Researcher: The target is the BSD domain-containing protein from Effrenium voratum: MGASPSAGTELPSLDAAGRARLRRIEPWTEIVRKVQRMGGSQEELGEEEVLRVFAAAEPGIQALAESPGEFMKNCPPAGPENSAAVLPSWAETLLEQQPGLKETRFRLVPAKLREEDFWDRYFAAVFHIIQLELQESAG

The starting minibinder is: MSAATRARRLFRRMLRQRIRNYERKYGRKPTPEQRREFEEAYSGIYEFLKRLLEEKEERRRRRRQ

Modeller: All structures and effects on binding here are computed predictions, not measurements.

Researcher: The first trial makes the change L53I, in the binder's second helix. What happens?

Modeller: It is predicted to be deleterious. L53 rests against target L132, whereas the isoleucine variant cannot be placed reliably. Branching closer to the backbone may spoil the fit. The starting design remains the reference.

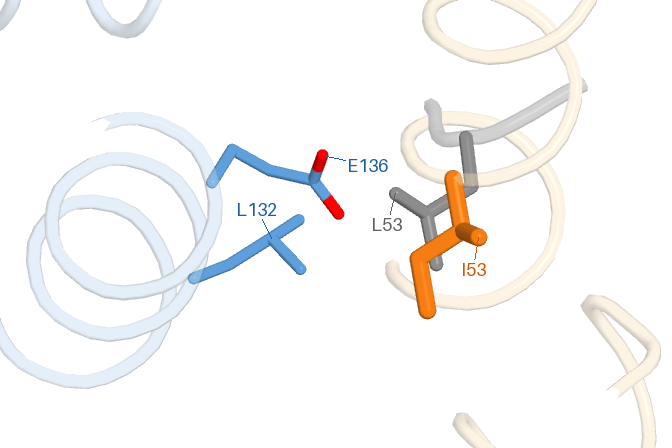
L53I near target L132 and E136, with the old side chain gray, the new one orange and target residues blue. The close-ups each come from a single predicted structure, whose polar contacts are dashed; the text follows the consensus of the predictions, so the two can differ.

Researcher: What about F48L, in the same helix?

Modeller: That comes out ahead in the prediction and becomes the reference. Phenylalanine packs against target G60, A63, L64, N74 and I129, while leucine only grazes them. This helical patch may accommodate a smaller, more flexible side chain more comfortably.

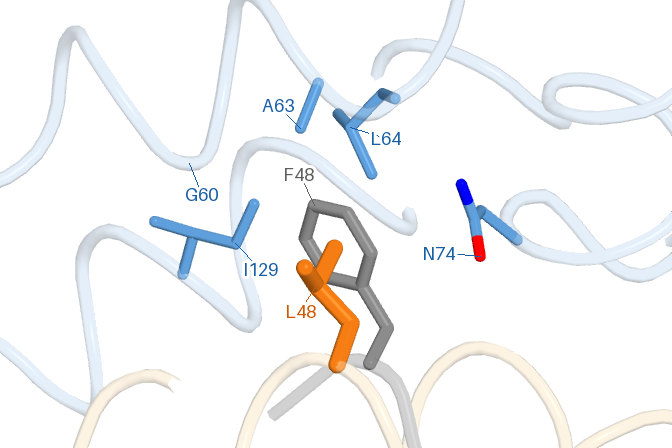
F48L among target G60, A63, L64, N74 and I129.

Researcher: And G44W, a turn earlier?

Modeller: The predicted effect is strongly negative. Glycine lies just within reach of target K73 and N74, and tryptophan gives no dependable complex. There is probably too little room for its rings.

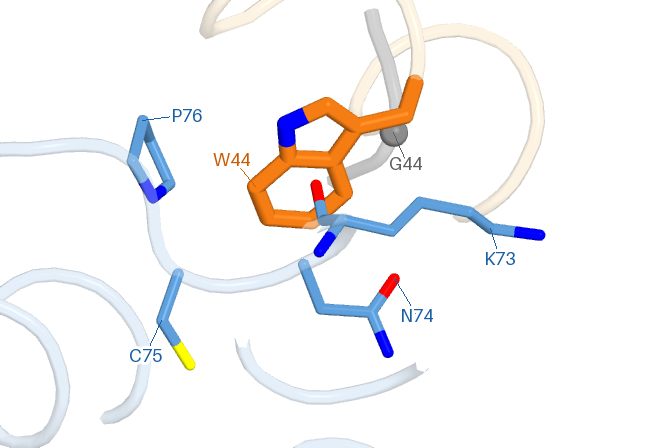
G44W laid onto the earlier design's pose, beside target K73, N74, C75 and P76.

Researcher: How does Y42L fare, also in the second helix?

Modeller: It comes out behind in the prediction. Tyrosine lies against P76 in a target loop, which leucine hardly reaches, and binder I45 also loses its packing with target A125 and H128. Aromatic rings often stack well on proline, which may be what leucine lacks.

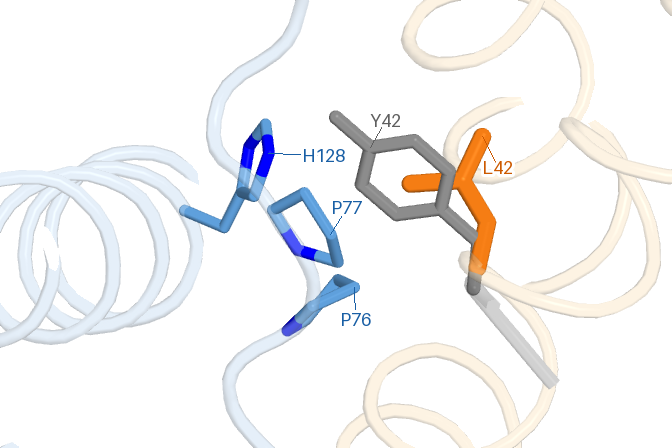
Y42L with target P76, P77 and H128.

Researcher: Back at binder position 44, what does G44L do?

Modeller: It is predicted to be highly deleterious. Glycine's light contact with target K73 and N74 gives way to an uncertain placement. With tryptophan also disfavored, the helix seems to pass too close to the target for a bulky side chain.

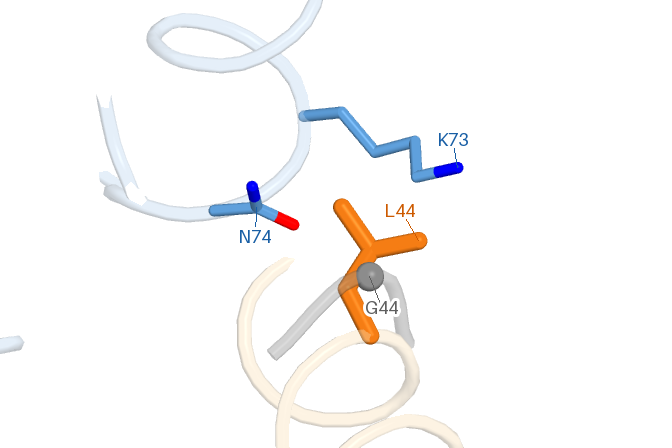
G44L overlaid on the earlier design's pose, next to target K73 and N74.

Researcher: What about L10K, in the binder's first helix?

Modeller: This falls far behind in the prediction. L10 only brushes target L132 and Q135, yet the lysine variant has no reliable docking arrangement. A charge may be poorly tolerated beside that target leucine.

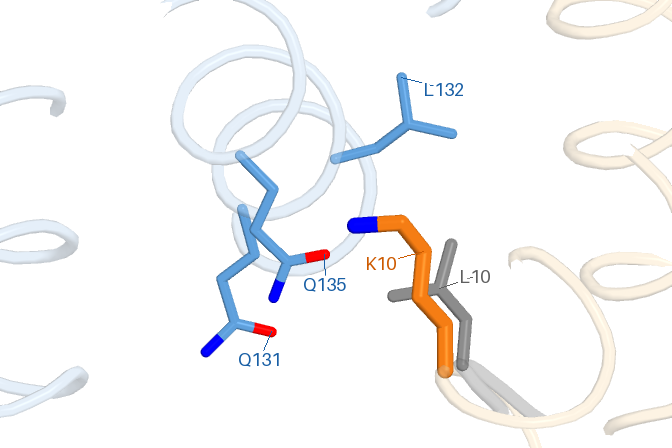
L10K superimposed on the earlier design's pose, with target Q131, L132 and Q135.

Researcher: And M14I, one turn along?

Modeller: The predicted effect is positive, so M14I joins F48L in the reference. Both methionine and isoleucine sit against target H128, while binder I45 loses packing with target N74 and A125. The contacts don't explain the gain, though isoleucine may offer a more rigid nonpolar surface.

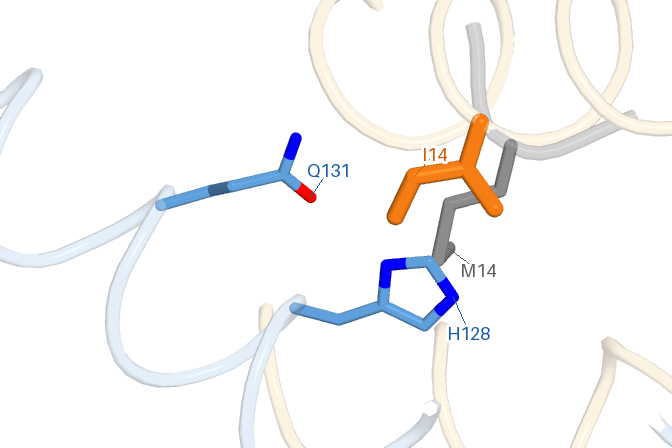
M14I beside target H128 and Q131.

Researcher: What does I45L do in the second helix?

Modeller: It is predicted to be neutral, and the reference keeps isoleucine. I45 skims target L64, K73, N74, A125 and I129, whereas leucine settles against P76 and H128. Either hydrophobic shape apparently serves here.

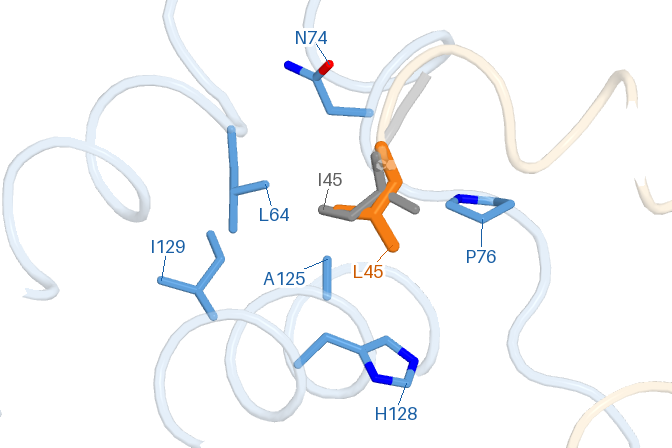
I45L among target L64, N74, P76, A125, H128 and I129.

Researcher: Suppose L48F restores the original phenylalanine?

Modeller: The reversal comes out behind in the prediction. In the reference, L48 packs against target L64. Phenylalanine adds G60, A63, N74 and I129, and binder I45 and L52 gain packing with target P76 and I129, respectively. More contact evidently need not mean a better fit: both comparisons favor leucine, which stays.

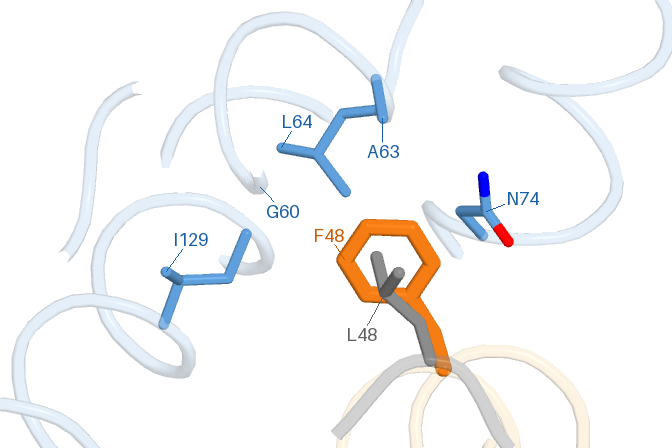
L48F with target G60, A63, L64, N74 and I129.

Researcher: Next door, how does L49A fare?

Modeller: It is predicted to be strongly beneficial and is carried into the reference. Leucine presses against target I129 and L132, while alanine only grazes L132. Elsewhere, binder R6 gains a backbone hydrogen bond to target Q135, and binder L10 and A41 gain packing with target Q131 and P76, respectively. Binder K56 loses its packing with target E136. Trimming this side chain may let both helices seat better.

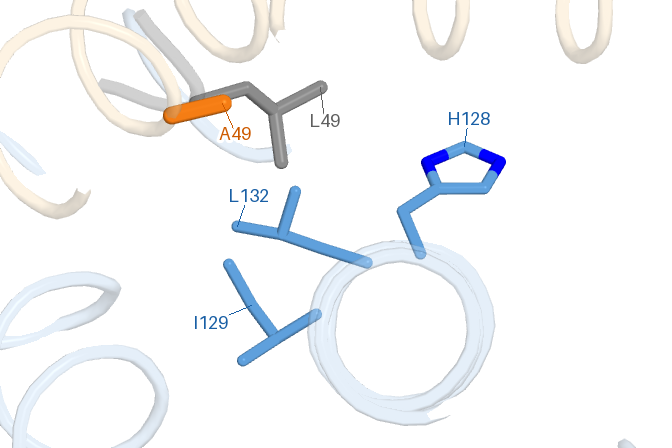
L49A facing target H128, I129 and L132.

Researcher: What about R18N, in the first helix?

Modeller: Its predicted effect is large and negative. R18 forms a salt bridge with E81 in the target loop, and with asparagine no trustworthy complex emerges. The shorter, uncharged side chain presumably cannot replace that pairing.

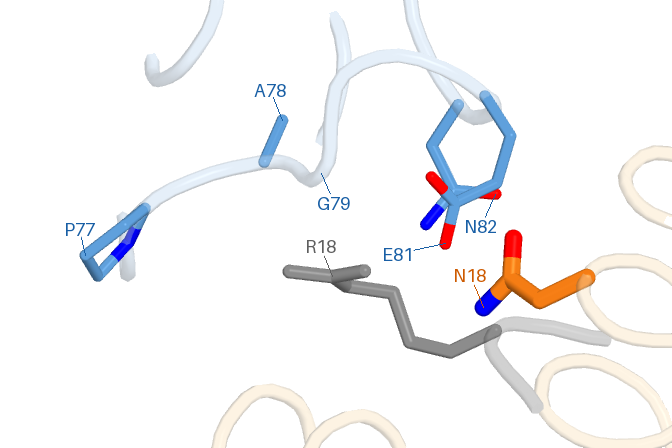
R18N near target P77, A78, G79, E81 and N82.

Researcher: Returning to binder position 42, what happens with Y42Q?

Modeller: It lands far behind in the prediction. Tyrosine now rests on target P76 and H128, and glutamine makes only faint contact with either. Since neither leucine nor glutamine substitutes well, the broad aromatic ring probably matters.

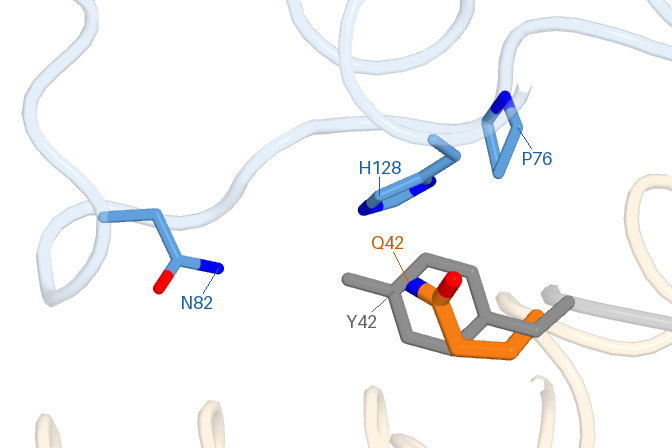
Y42Q with target P76, N82 and H128.

Researcher: And R51M, farther along the second helix?

Modeller: That change is predicted to be severely deleterious. R51 scarcely meets target A63, yet methionine leaves the binder's placement uncertain. So slight a contact doesn't explain the result.

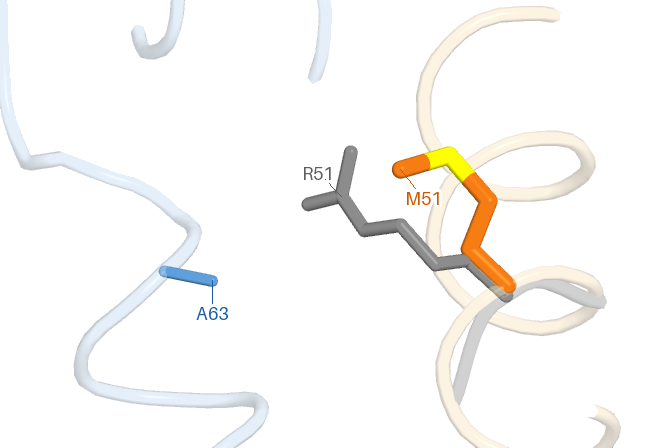
R51M laid onto the earlier design's pose, beside target A63.

Researcher: What does I45E do?

Modeller: The predicted effect is sharply negative. In the current reference, I45 leans on target I129, and the glutamate variant cannot be positioned with confidence. Given that leucine is tolerated, the likely problem is burying a charge among nonpolar groups.

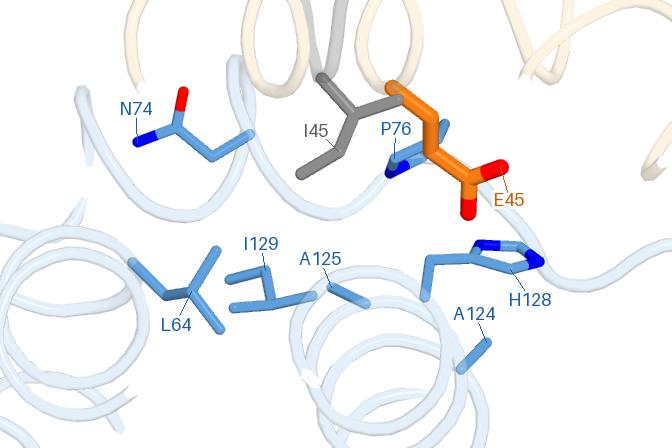
I45E among target L64, N74, P76, A125, H128 and I129.

Researcher: How about L52V, in the same helix?

Modeller: Valine comes out far behind in the prediction. Leucine fits against target G60, whereas valine only brushes G60 and E133. Glycine leaves the target's backbone exposed, and valine may be too short to cover it, as well as less suited to a helix.

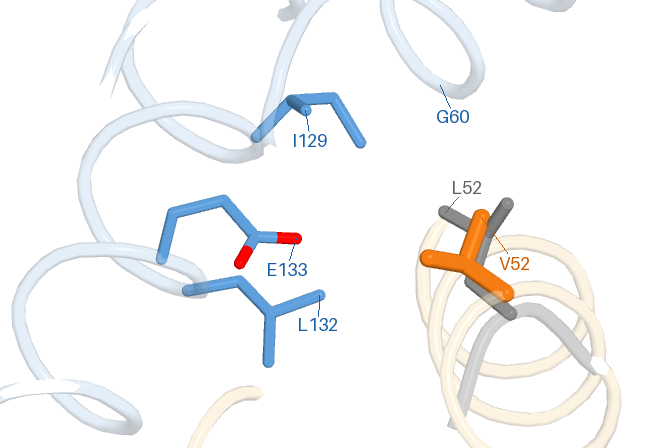
L52V near target G60, I129, L132 and E133.

Researcher: And I14Q, in the first helix?

Modeller: It is predicted to be strongly deleterious. Isoleucine lies against target H128, while glutamine yields no credible arrangement of the complex. Methionine packs there too, suggesting that the histidine ring prefers a nonpolar partner at this position.

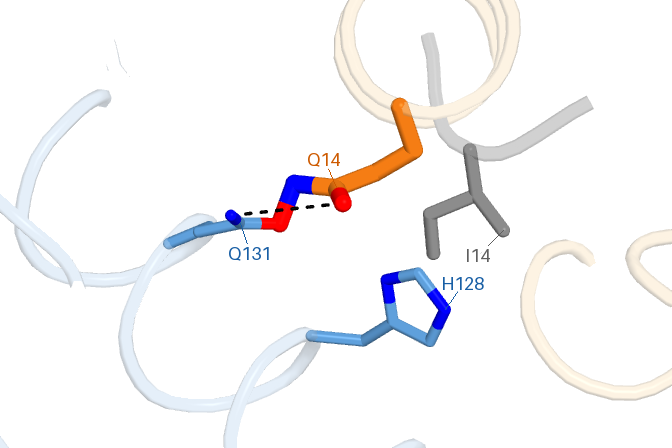
I14Q beside target H128 and Q131.

Researcher: Which design is best overall?

Modeller: The one carrying M14I, F48L and L49A, which comes out far ahead of the start in the prediction and has a confidently modelled interface. Its sequence is: MSAATRARRLFRRILRQRIRNYERKYGRKPTPEQRREFEEAYSGIYELAKRLLEEKEERRRRRRQ

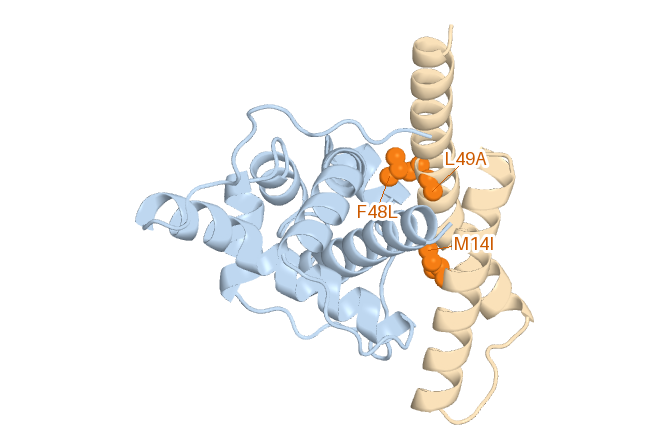
The final complex, with the target pale blue, the binder pale orange and the side chains changed by M14I, F48L and L49A as orange spheres.

Researcher: What does this target want from a binder?

Modeller: The predictions favor a nonpolar center flanked by charge pairs. In the binder's first helix, hydrophobic L10 meets target Q131 and L132, and I14 meets H128. In the second, A41 and aromatic Y42 cover target P76, with the tyrosine also on H128. Binder I45 rests on target I129, and the leucines at 52 and 53 reach target G60 and L132, respectively.

Around these, binder R6, R18 and K56 form salt bridges with target E136, E81 and E133, in that order, although only R18 is tested by a change. Binder N21 hydrogen-bonds to target N82, and binder K25 lies against target E81.

The predictions also favor limited bulk along the binder's second helix: glycine at 44, leucine over phenylalanine at 48, and alanine over leucine at 49. They argue against lysine at 10, glutamine at 14 or glutamate at 45, against losing the ring at 42 or the arginines at 18 and 51, and against side chains that branch near the backbone at 52 and 53.